# Nanobody variants against a DUF1488 family protein

The target is a DUF1488 family protein from Hyphomicrobiales.

Target sequence: MSLSFPNQSRSYEEAGKRIRFIGHDGMFEIPFFAGSDLFPGVTSEAGYLRAFDDARVSVYKAARRAYSAGRKPVYVLTRVDFG

Starting nanobody, numbered sequentially along the chain: EVQLVESGGGLVQPGGSLTLSCAASGSLSKIFQVAWYRQAPGKKRELVAGIAKYGSILYMDSVKGRFTISRDNAKNSVYLQMNSLRAEDTAVYYCTAVYIDDIRNDHTIYWGQGTLVTVSS

Structure prediction before any mutation:
Amino acid sequence: MSLSFPNQSRSYEEAGKRIRFIGHDGMFEIPFFAGSDLFPGVTSEAGYLRAFDDARVSVYKAARRAYSAGRKPVYVLTRVDFG
Amino acid sequence: EVQLVESGGGLVQPGGSLTLSCAASGSLSKIFQVAWYRQAPGKKRELVAGIAKYGSILYMDSVKGRFTISRDNAKNSVYLQMNSLRAEDTAVYYCTAVYIDDIRNDHTIYWGQGTLVTVSS
């Protein structure tokens, strides 16, 4: 069983100041959020989306680590997940 | 708001079967996914099976082929058919539902109170 990211879409949600993205375990969708604390100094939607896109490899690596550590209904990634 | 009530737990002999039910007080059609978790004494809670909004299903390897998850939207319920039960399946089983609201930019995880399954001879 392995986590993949064939759908590279993501969305910024201003009220929560986080980026939502979706991983896949086969056909099963795994919901992820990347909190704004991962992108210090960023203050705009465009800025967060750019920061996420620039860090995508690191974000997906952290997501895989969190997924491997245990199954959860939802993953909210923080600085701890980037270790 | 969604409230989840599990039922169907009980004492069963190895090799036996049980059907767990998770009845929701709100509509499951808006829920991103529903899953069963279980927790045995002294162990961490673990995923058993999940069913997503559009029907994708995930089973943990330890239950694959023995357990079947299903959803009945008309009855607002999710079921776990457990066959070929083993002692290691003994646990409190929890139903969960994940709601993701893009407009409010939040997620909510609803948990039931749990139903005990005991597998012993």

All structures and binding outcomes described here come from computation, and none has been measured.

Round 1. N105G is predicted to be harmless, with no real gain, so the starting design remains the parent. Asn105, in the binder's CDR3, rests against target Glu13, whereas glycine only grazes Glu13, Arg18 and Phe33. Binder Ile109 picks up a contact with target Val74. In this parent the asparagine side chain seems to contribute little.

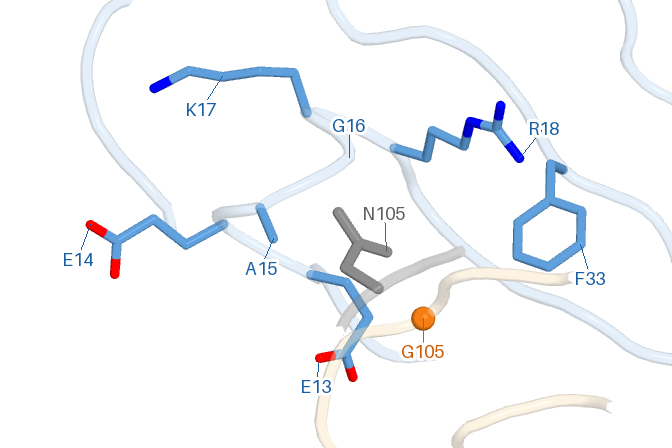
N105G, with the old side chain in gray, the new residue in orange and target residues, including Glu13, Arg18 and Phe33, in blue. Only one of the repeated predictions is pictured each time, with dashes for its possible hydrogen bonds; the text goes by what most predictions agree on, which may be fewer bonds.

Round 2. With G50L, predicted binding is far weaker, and the parent is kept. Gly50 in CDR2 lies just within reach of target Phe28, and with leucine there the complex cannot be modelled reliably. A likely reason is that the space beside this glycine is too tight for a bulky, branched side chain.

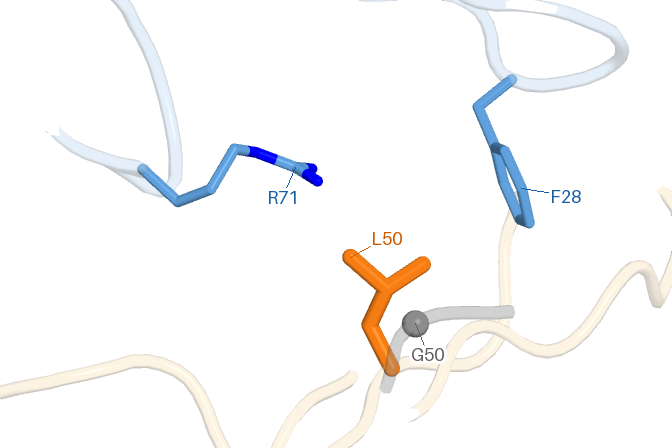
G50L, shown with target Phe28 and Arg71.

Round 3. A52S is predicted to be helpful, and the variant becomes the parent. Ala52 in CDR2 lies against target Phe28, while serine, which adds only a hydroxyl, hydrogen-bonds to target Glu29. Other binder residues gather around the same glutamate: Phe32 and Tyr54 now touch it and Ser56 hydrogen-bonds to it, although Leu58 loses contact with target Met1. The gain plausibly comes from giving the carboxylate a donor with little added bulk.

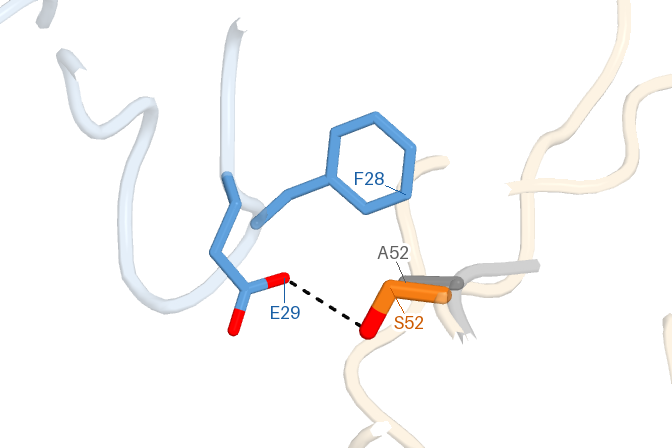
A52S, shown with target Phe28 and Glu29.

Round 4. S56H+D102T gives stronger predicted binding, and both substitutions are carried forward. In CDR2, Ser56 touches target Met27 and Phe28 and hydrogen-bonds to Glu29. Histidine keeps a bond to Glu29, makes another to the Met27 backbone and lies against both residues. In CDR3, Thr102 replaces the salt bridge between Asp102 and target Arg20 with simple packing. Elsewhere, binder Ser52 meets target Phe28, binder Leu58 meets target Asp25, and binder Asn105 bonds to the backbone of target Arg18, while binder Ile100 parts from Arg20. A ring that can both pack and hydrogen-bond may suit position 56, but neither substitution is tested alone, so the credit cannot be assigned.

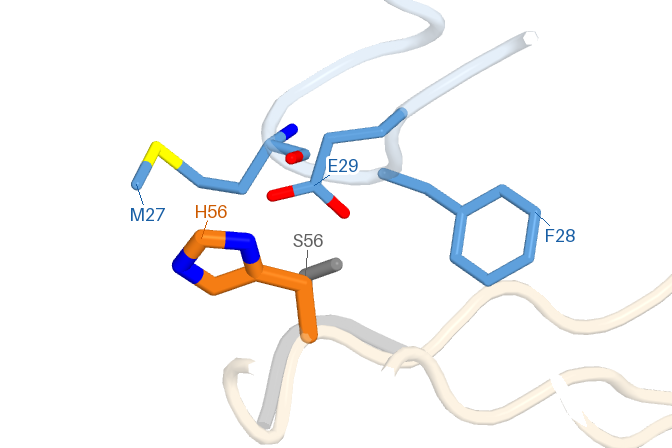
S56H, shown with target Met27, Phe28 and Glu29.

Round 5. Q33V is predicted to be very harmful and is dropped. Gln33 in CDR1 lies against target Phe28 and hydrogen-bonds to the backbone of Glu29. The valine variant has no dependable placement on the target. Valine is shorter and has no amide, so the loss probably reflects a need for both reach and a polar tip here.

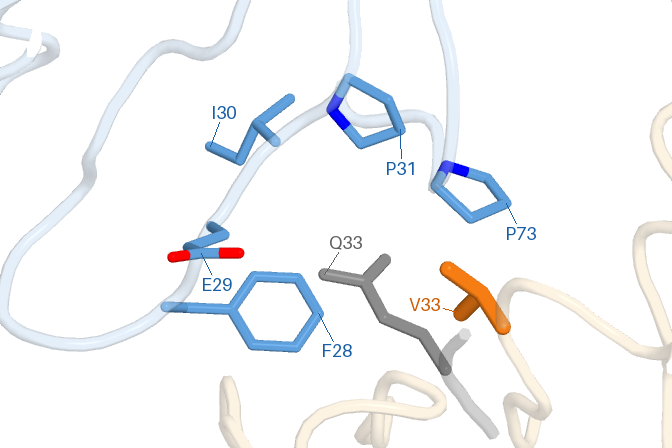
Q33V, shown with target Phe28, Glu29, Ile30, Pro31 and Pro73.

Round 6. Predicted binding is about the same with Y54F+Y59H, and the parent stays. Both positions are in CDR2. Phe54 leans on target Glu29 just as tyrosine does, which suggests that the hydroxyl is dispensable. Tyr59 has no lasting contact with the target, and histidine there only brushes target Met1.

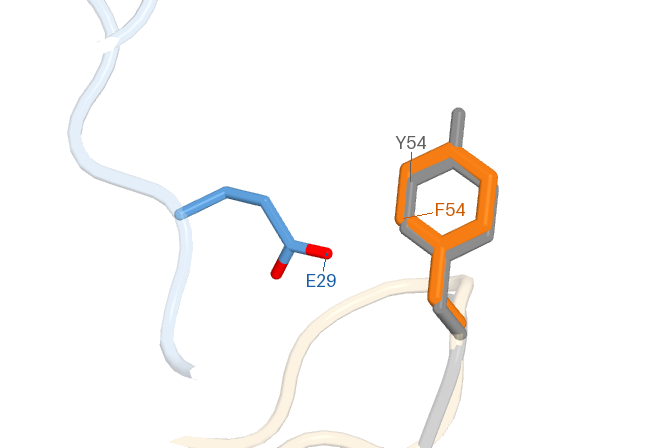
Y54F, shown with target Glu29.

Round 7. I100W makes predicted binding much weaker and is not kept. Ile100 in CDR3 makes a nonpolar contact with target Pro31, and no trustworthy binding mode emerges with tryptophan. Since both side chains are hydrophobic, size and shape are the likelier problem: the rigid indole may not fit where isoleucine does.

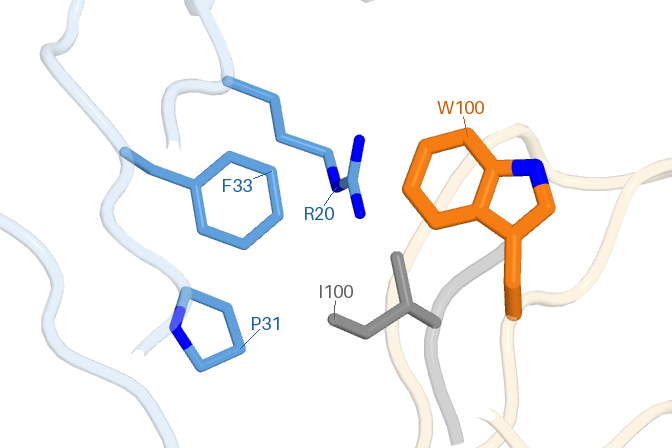
I100W, shown with target Arg20, Pro31 and Phe33.

Round 8. I103K is predicted to be helpful and joins the parent. This CDR3 position hardly meets the target in either form, with isoleucine skimming Glu13 and lysine skimming Glu13 and Ala15. The firmer new contacts belong to its neighbours, as binder Arg104 settles against target Ala15 and binder Asn105 against target Phe33. The lysine's own contacts do not explain the gain. A positive charge near Glu13, or a better seating of the loop, could contribute, but no salt bridge is seen.

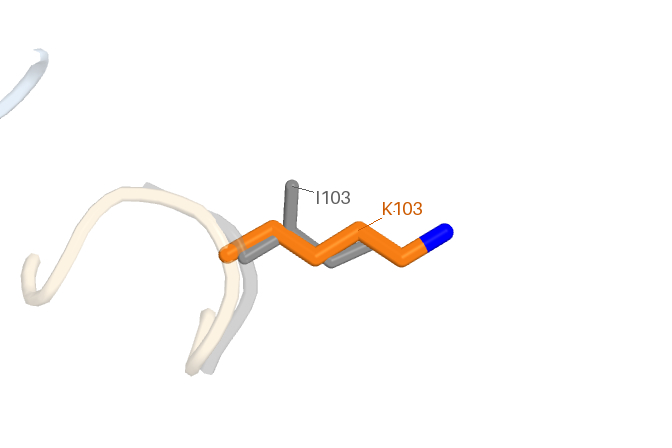
I103K, with no target residue near enough to be drawn.

Round 9. For H107W, predicted binding is far weaker, so the parent is unchanged. His107 in CDR3 hydrogen-bonds to target Arg18 and sits against target Phe33 and Val74. Tryptophan loses that bond and spreads over target Arg20, Ile22, Pro31, Phe32, Phe33 and Val74, and the nanobody shifts on the target. New contacts appear, including a salt bridge from binder Lys53 to target Glu29, but the binder's own Phe32 leaves Glu29 and Pro31, and Ser52 loses its bond to Glu29. The larger ring apparently makes its contacts at the cost of displacing the rest of the interface.

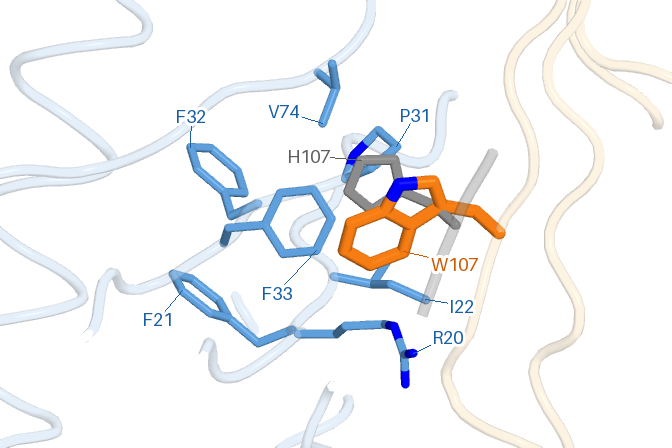
H107W, with the old binder laid onto the new pose, among target residues including Arg20, Ile22, Pro31, Phe33 and Val74.

Round 10. Y54W is predicted to be harmless but brings no advantage, and the parent keeps Tyr54. Tryptophan rests on target Glu29, as tyrosine and phenylalanine do. This CDR2 position seems to accept aromatic rings of different sizes, perhaps because the extra bulk can point toward solvent.

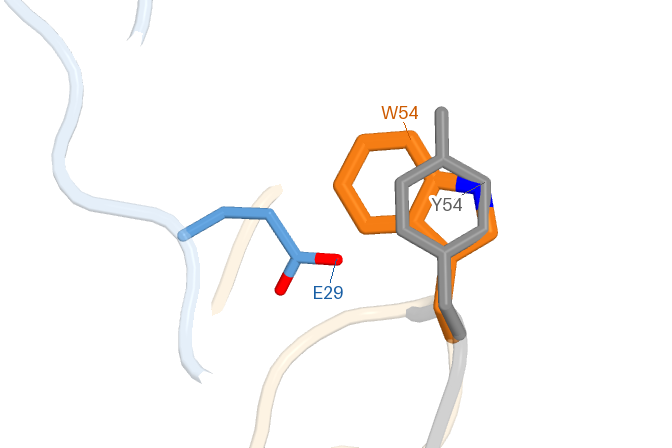
Y54W, shown with target Glu29.

Round 11. F32N+S52G is predicted to be severely harmful, and neither substitution is retained. In the parent, Phe32 of CDR1 covers target Glu29 and Pro31, while Ser52 of CDR2 touches target Phe28 and hydrogen-bonds to Glu29. The variant cannot be placed on the target with any certainty. It gives up an aromatic surface and a hydroxyl together, and either loss, or both, could be responsible.

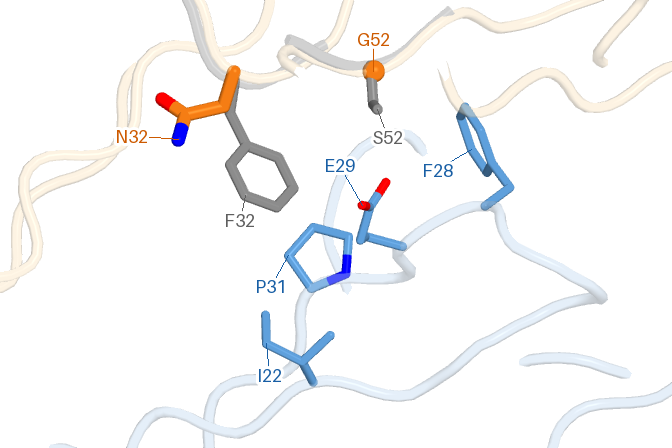
F32N+S52G, with the variant laid onto the earlier design's pose, beside target Ile22, Phe28, Glu29 and Pro31.

Round 12. H56I+N105M weakens predicted binding, and the parent stands. Ile56 in CDR2 touches target Met27 and Phe28 but cannot make the histidine's hydrogen bonds to Glu29 and the Met27 backbone. In CDR3, Asn105 is much more engaged than in round 1, bonding to target Arg20 and to the backbones of Ser11 and Arg18. Methionine lies along target Ser11, Tyr12, Glu13, Arg20 and Phe33 with none of those bonds. Binder Ile100 gains contacts with target Arg20 and Phe33, but binder Ser52 loses its hold on Phe28 and Glu29, and Tyr54 also leaves Glu29. Nonpolar packing appears to be a poor exchange for these hydrogen bonds, though the two substitutions cannot be judged separately.

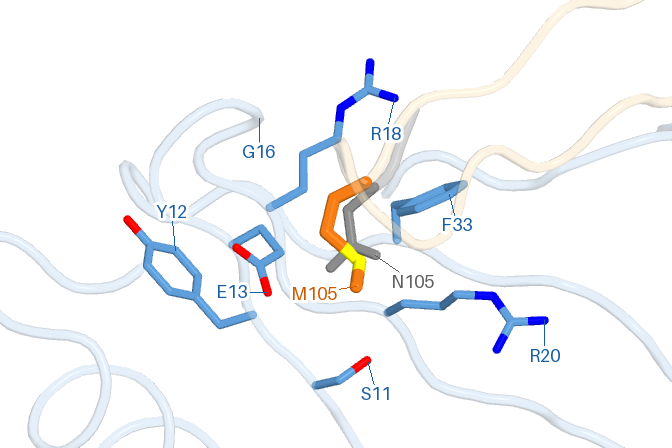
N105M, shown with target residues including Ser11, Tyr12, Glu13, Arg18, Arg20 and Phe33.

Round 13. With F32A, predicted binding is much weaker, and the substitution is discarded. Alanine at this CDR1 position still touches target Glu29 but no longer reaches Pro31, and the nanobody moves to a different pose. Binder Ser52 and Tyr54 lose their interactions with Glu29, and His56 loses its bond to the target's Met27 backbone. New contacts, such as binder Val98 against Pro31, do not compensate. The phenyl ring probably holds the binder in the position that the CDR2 hydrogen bonds require, and its loss could also be enough to explain round 11.

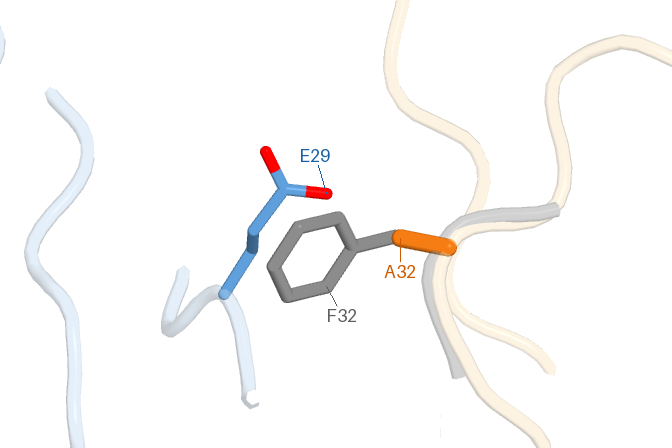
F32A, with the old binder laid onto the new pose, beside target Glu29.

Round 14. I109L leaves predicted binding essentially unchanged and is not adopted. Either isomer at this CDR3 position sits against target Pro73 and Val74. The binder's framework Tyr37 gains a hydrogen bond to the backbone of target Arg71, while binder Val98 loses contact with Val74. This nonpolar patch seems indifferent to where the side chain branches.

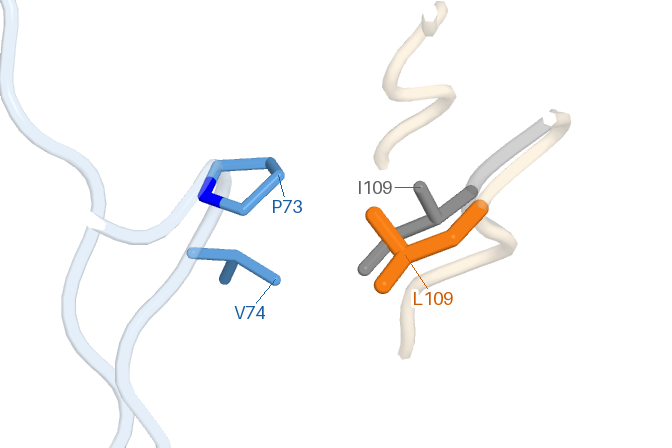
I109L, shown with target Pro73 and Val74.

Round 15. S52N is predicted to be harmful, so serine stays in the parent. Asparagine keeps the contact with target Phe28 but not the hydrogen bond to Glu29. The disruption spreads, as binder His56 trades Glu29 for Phe28 and binder Gln33 loses its bond to the Glu29 backbone. Taken with round 3, this suggests that position 52 needs a donor of suitable length: alanine has none, and the longer asparagine may unsettle its neighbours.

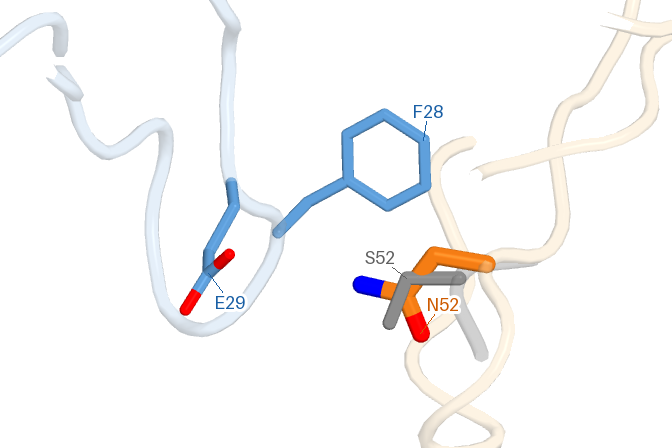
S52N, shown with target Phe28 and Glu29.

Round 16. Y59S is predicted to be harmless, without improving on the parent, and is left out. Tyr59 in CDR2 only brushes target Met1 in this parent, and serine makes no consistent contact. Together with the histidine of round 6, this points to a position outside the working interface.

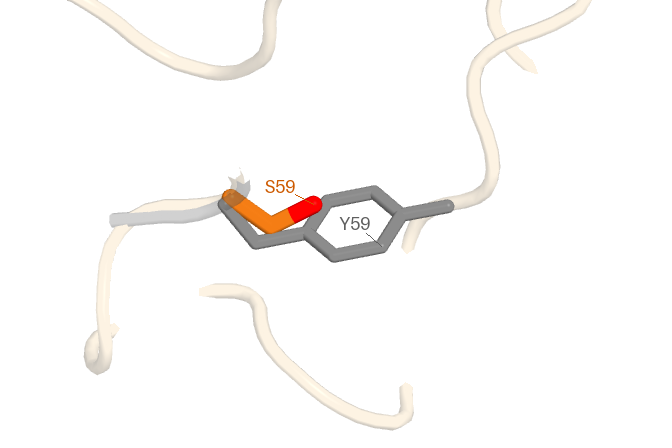
Y59S, with no target residue near enough to be drawn.

The best design overall is the parent established in round 8, which carries A52S+S56H+D102T+I103K. Its predicted binding is far stronger than that of the starting nanobody, and its interface is modelled with confidence.

Final sequence: EVQLVESGGGLVQPGGSLTLSCAASGSLSKIFQVAWYRQAPGKKRELVAGISKYGHILYMDSVKGRFTISRDNAKNSVYLQMNSLRAEDTAVYYCTAVYIDTKRNDHTIYWGQGTLVTVSS

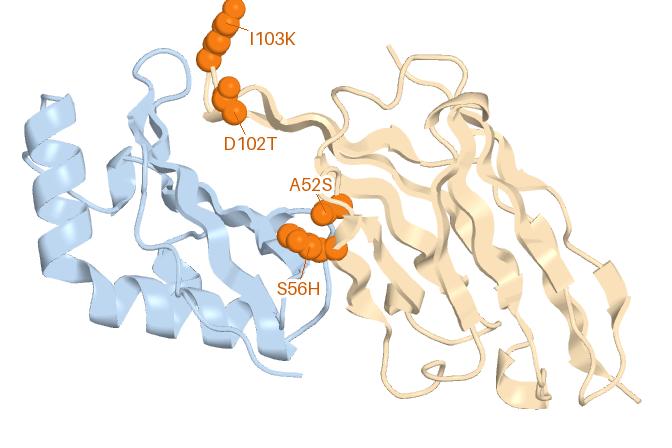
The whole final complex, with the target in pale blue, the binder in pale orange and the side chains that differ from the start as orange spheres.

Against this target, the predictions favor a binder that grips the stretch from Met27 to Pro31 with both packing and hydrogen bonds, centred on Glu29. In CDR1 that means an aromatic Phe32 over target Glu29 and Pro31, and a long, polar Gln33 reaching the Glu29 backbone. In CDR2 it means a small hydroxyl at position 52, with His56 linking Glu29 to the Met27 backbone, although the benefit of His56 is seen only together with Thr102.

In CDR3, the predictions favor a medium-sized aliphatic residue at 100 against target Pro31, and a compact, hydrogen-bonding His107 beside target Arg18, Phe33 and Val74. Lysine is preferred to isoleucine at 103, and either isoleucine or leucine serves at 109 against target Pro73 and Val74. Asn105 bonds to target Ser11, Arg18 and Arg20 in the final model, though glycine is tolerated there in the starting design. The binder's framework adds Tyr37 and Trp111 against target Pro73, and Leu47 against target Arg71, none of them tested by substitution.

Binder position 54 accepts each aromatic residue tried, and position 59 appears to matter little. The changes that the predictions disfavor are added bulk at 50, 100 or 107, shorter side chains at 32 or 33, asparagine at 52, and nonpolar replacements at 56 and 105 together.